Variants of a minibinder against a bacterial N-acetyltransferase

Target, a bacterial N-acetyltransferase: MDKPFIHESSYVDEGAEIGEGTKIWHFTHIMSGAKIGKKCSIGQNVNIAGRAVVGNGVKIQNNVSLYDDVILEDDVFCGPSCVFTNVINPRAFIERKHEYKKTIVKKGASIGANATIVCGVTIGEYALIGAGSVVTKDVPPYALVYGNPAQVHGKVNESGEKE

Starting minibinder: GILEQIAATFRRIDAAQAEWEFVYESDNTGLTDDQKVARKKALNEETDALEDLAMVLEEEKIELRNQ

All structures and binding outcomes here are computed predictions, not measurements.

1. E51R/K61L scores far below the starting design. Both edits lie on binder helix 2, where E51 rests against target K23 and W25 and hydrogen-bonds to target S41, and K61 forms a salt bridge with target E8. The variant cannot be placed reliably. Arginine may be repelled by the target lysine, and leucine cannot keep the salt bridge. The start remains the working design.

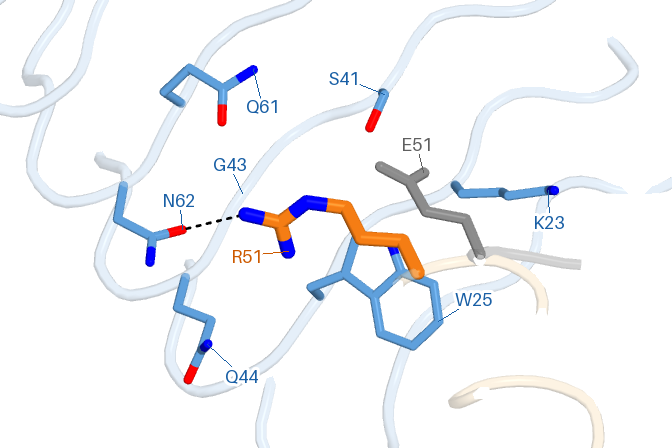
E51R near target K23, W25 and S41, with the old side chain gray, the new one orange and target residues blue. Only one of the repeated predictions is pictured each time, with dashes for its possible hydrogen bonds; the text goes by what most predictions agree on, which may be fewer bonds.

2. E51F/E58K is much less likely to bind, by the model, than the working design. On helix 2, binder E58 contacts target F5 and hydrogen-bonds to target H7. No dependable binding mode emerges, perhaps because this bond and the one from binder E51 to target S41 are disrupted. Any relief of repulsion from nearby target E8 appears insufficient.

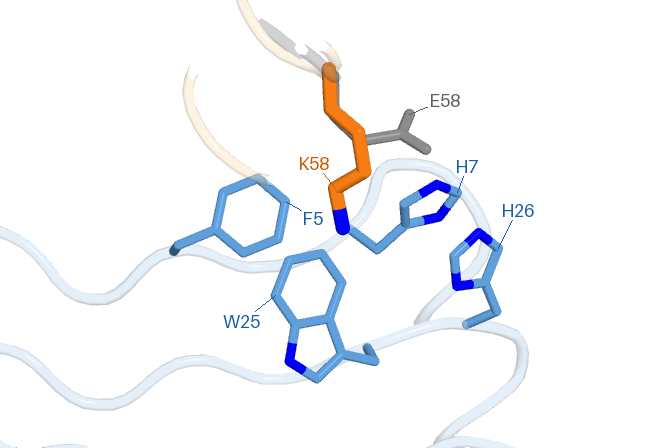
E58K near target F5 and H7, with the variant laid onto the earlier design's pose.

3. E25F/M55V is a better predicted binder. On helix 1, binder E25 only grazes target A131, whereas phenylalanine lies against target G112 and L128, plausibly burying nonpolar surface. On helix 2, valine keeps methionine's contacts with target F5 and K23 and adds target W25. Binder Y24 also gains a hydrogen bond to target S110. Either edit could be responsible, and both enter the working design.

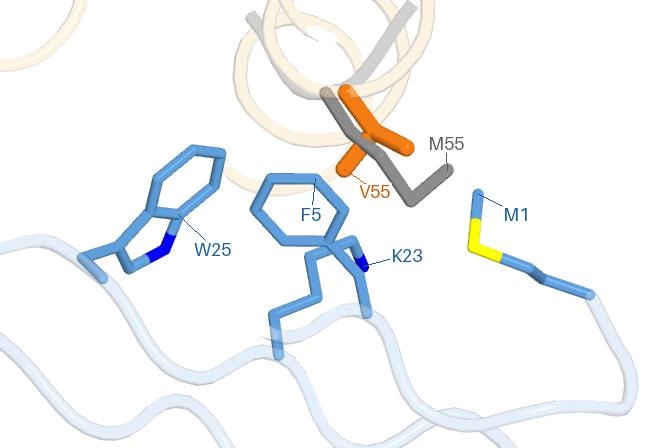
M55V among target F5, K23 and W25.

4. With F10K/V55L, predicted binding is far weaker. Binder F10, on helix 1, sits against the rings of target W25 and H26, a surface that probably suits lysine poorly. Leucine may also fit less well than valine beside target W25. The model cannot settle the variant's position, so both explanations are tentative.

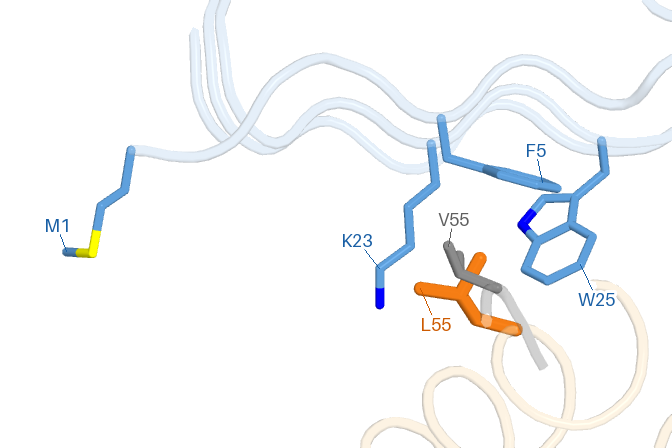
V55L beside target F5, K23 and W25.

5. E21R/E59K scores far above the working design. On helix 1, binder E21 scarcely reaches target F77 and P80; the longer arginine lies against both and hydrogen-bonds to target Q61. Binder position 59, on helix 2, only brushes target F5 before and after, making arginine the likelier contributor, though it is not tested alone. Binder F25 gains contact with target I111 and binder K36 forms a salt bridge with target E161, while binder D48 loses its bridge to target K59. Both edits are carried forward.

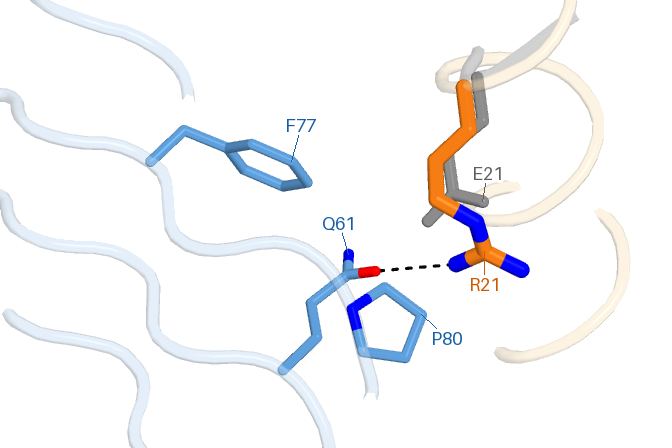
E21R with target Q61, F77 and P80.

6. D27W/D33H is expected to reduce affinity. In the binder's loop, tryptophan trades the salt bridge from D27 to target K162 for contact with target L144 and K162. On helix 2, histidine removes a negative charge near target E161 and touches that residue. Binder D48 also regains its bridge to target K59. The lost loop charge pair may outweigh these gains, and neither edit is kept.

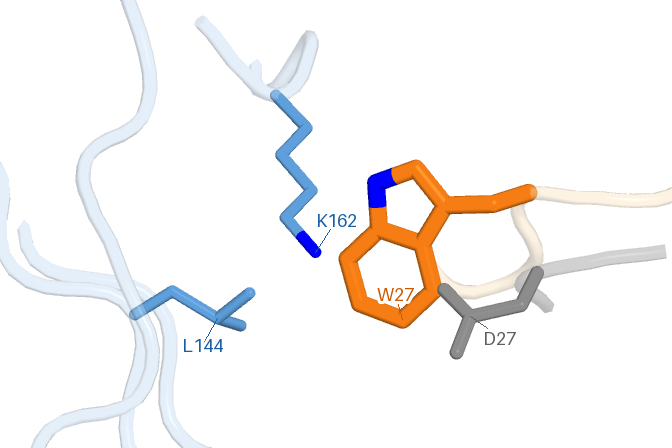
D27W next to target L144 and K162.

7. D27E/V55F is a far poorer predicted binder, with no trustworthy placement on the target. Glutamate preserves the charge that pairs with target K162, although its reach differs. Phenylalanine is the more drastic change, and its rigid ring may crowd target F5, K23 and W25.

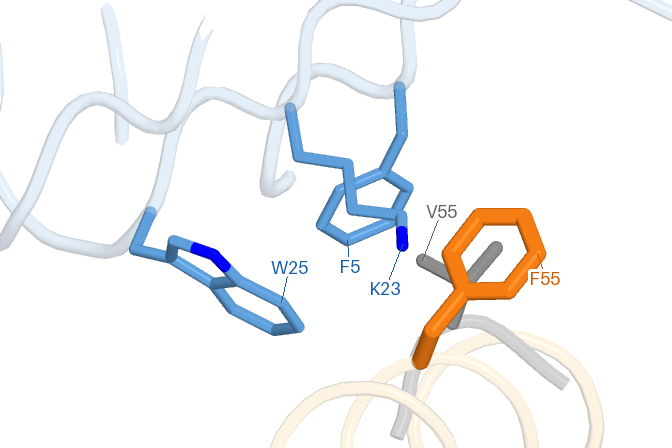
V55F alongside target F5, K23 and W25.

8. D33K/K36R is expected to enhance affinity. Both helix 2 positions face target E161. Lysine replaces a like-charged aspartate and contacts that glutamate, while arginine maintains the contact and salt bridge made by binder K36. Better charge complementarity is a reasonable explanation, though the share of each edit is unknown. The pair joins the working design.

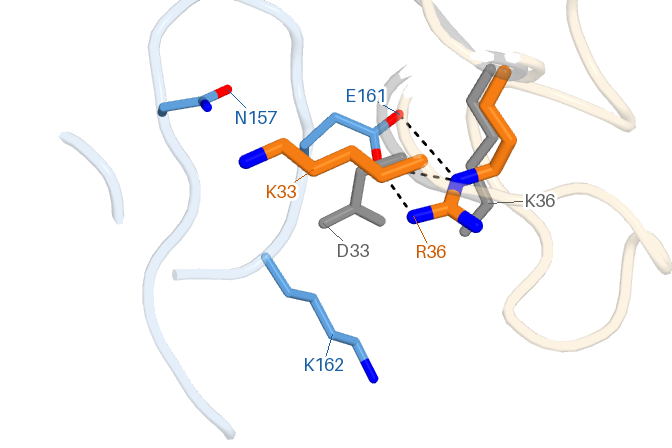
D33K/K36R near target N157, E161 and K162.

9. Q17E/R21N scores below the working design. Binder position 17, on helix 1, has only marginal contact with target Q61 in either form. Asparagine at 21 still hydrogen-bonds to Q61 but gives up arginine's contact with target F77 and P80, suggesting that side-chain length matters beyond the bond. Elsewhere, binder N44 loses a hydrogen bond to target K59, and binder E51 gains one to target W25.

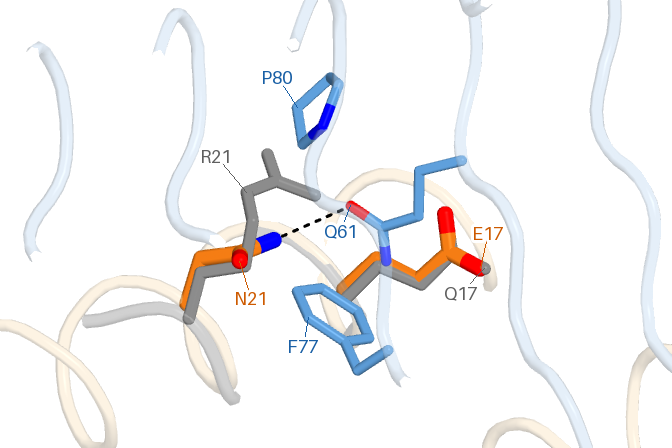
Q17E/R21N with target Q61, F77 and P80.

10. For K40Q/E58I, predicted binding is much weaker. On helix 2, binder K40 forms a salt bridge with target E161 and a hydrogen bond to the backbone of target S159; the shorter, neutral glutamine makes neither. Isoleucine at 58 stays against target F5 and H7 but cannot hydrogen-bond to the histidine. Polar losses at either site could account for the drop.

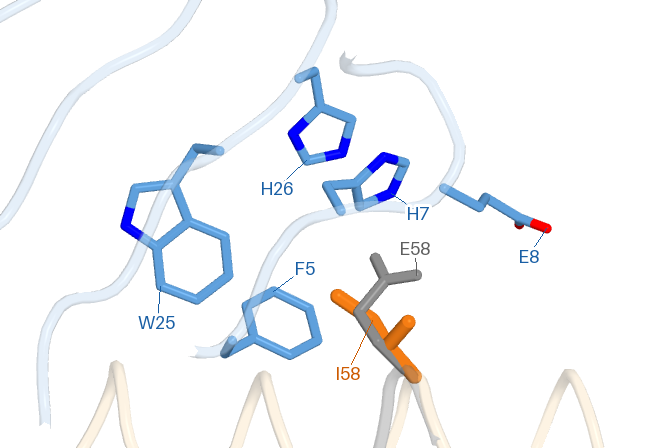
E58I beside target F5, H7 and E8.

11. V55L/K59M is far less likely to bind, by the model. Leucine retains contact with target F5 and K23 but not W25, and binder position 59 loses its glancing contact with target F5. Binder N44 and I62 also disengage from target K59 and E8, respectively. Valine's compact shape may fit better, but these modest changes do not fully explain so large a decline.

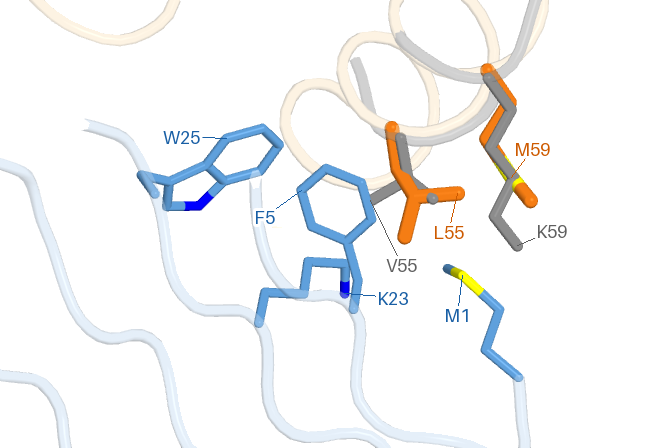
V55L/K59M near target F5, K23 and W25.

12. R36H/R65N is a poorer predicted binder. Histidine at 36 still touches target E161, but a hydrogen bond replaces the salt bridge. Near the end of helix 2, asparagine at 65 loses arginine's bridge to target E8, and binder I62 also parts from E8. Weaker attraction to these acidic target residues is a likely cause.

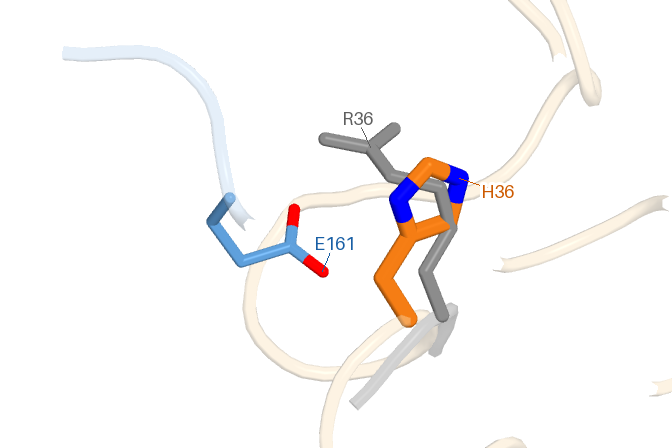
R36H and target E161.

13. R21N/V55Y is expected to reduce affinity sharply. Asparagine again keeps the bond to target Q61 while losing target F77 and P80. Tyrosine touches target M1, F5 and K23 but not W25, and binder E51 no longer rests against target K23 and W25. The fall exceeds that of variant 9, which shares R21N, suggesting an added cost from the bulky ring.

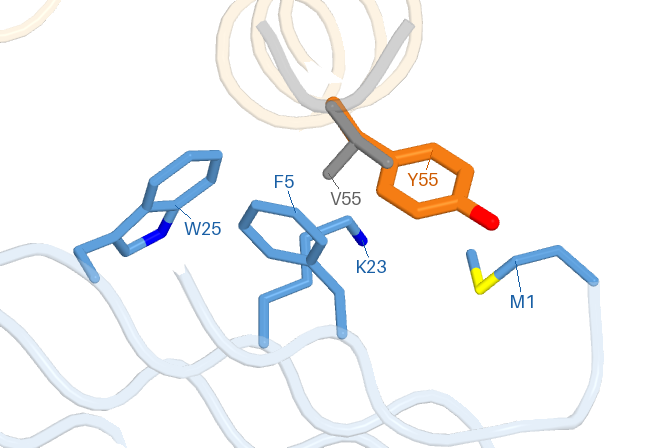
V55Y among target M1, F5, K23 and W25.

14. F25Y/I62V scores far below the working design. Binder F25 nestles among target F77, S110, I111, G112 and L128, whereas tyrosine merely skims target G112, A113 and A131. The site may lack room or a polar partner for the added hydroxyl. Binder R21 also loses contact with target F77. On helix 2, the shorter valine at 62 hardly reaches target E8, which may contribute.

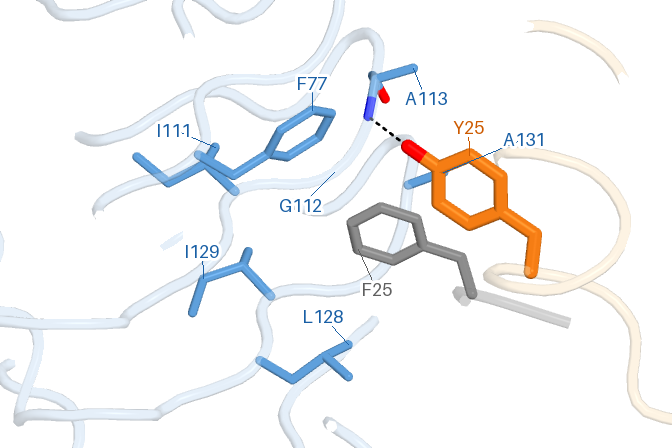
F25Y with target F77, I111, G112, L128 and A131.

15. With R36Q/E51I, predicted binding is far weaker. Glutamine at 36 loses the salt bridge to target E161, and isoleucine at 51 keeps contact with target K23 but neither W25 nor S41. The binder shifts, separating its F10, W20 and R21 from target H26, F77 and Q61, respectively. The replaced charged residues may therefore help hold the whole binder in register.

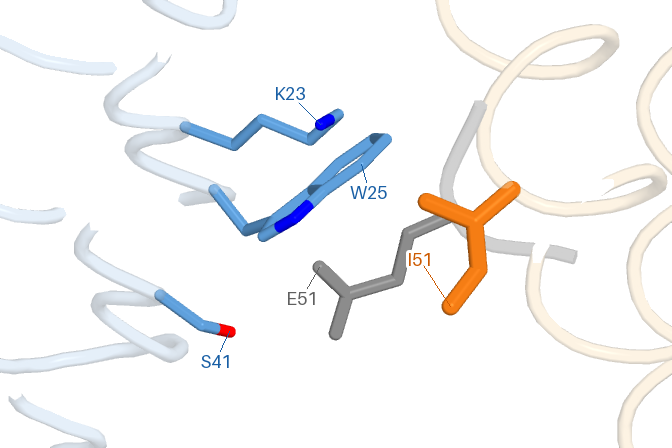
E51I near target K23, W25 and S41.

16. E51Y/I62K is less likely to bind, by the model. Tyrosine stays against target K23 and W25 but lacks glutamate's charge and its hydrogen bond to target S41. Lysine at 62 loses isoleucine's contact with target E8 and forms no salt bridge, despite the opposite charge. Either loss could explain the result, and the working design is unchanged.

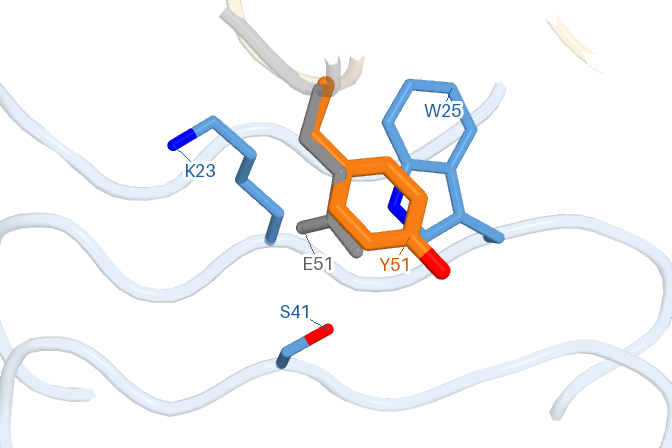
E51Y beside target K23, W25 and S41.

The best design overall carries E21R/E25F/D33K/K36R/M55V/E59K. It scores far above the start, and its interface is predicted with confidence.

Final sequence: GILEQIAATFRRIDAAQAEWRFVYFSDNTGLTKDQRVARKKALNEETDALEDLAVVLEKEKIELRNQ

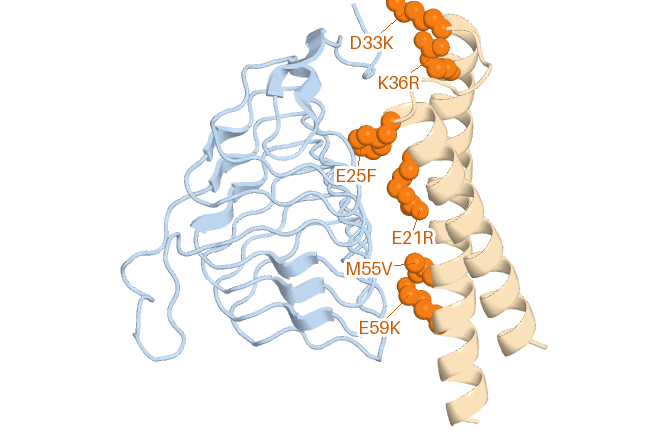
The final complex, with the target pale blue, the binder pale orange and side chains that differ from the start as orange spheres.

Because edits come in pairs, the preferences of single positions are inferred. On binder helix 1, the predictions favor phenylalanine at 10 against target W25 and H26, phenylalanine at 25 against target G112 and L128, and arginine at 21, which both bonds to target Q61 and covers target F77 and P80. Binder W20 and Y24 add aromatic contacts but are not varied.

In the loop and on helix 2, the predictions largely favor complementary charge: aspartate at 27 for target K162, basic side chains at 33, 36 and 40 around target E161, and basic ones at 61 and 65 for target E8. They also favor glutamates at 51 and 58, hydrogen-bonded to target S41 and H7, isoleucine at 62, and a compact valine at 55 among target F5, K23 and W25. By the model, the binder changes to avoid are leucine or an aromatic ring at 55, tyrosine at 25, lysine at 10, a short side chain at 21, and replacement of the glutamates at 51 and 58 or of the basic residues facing the target's acidic sites.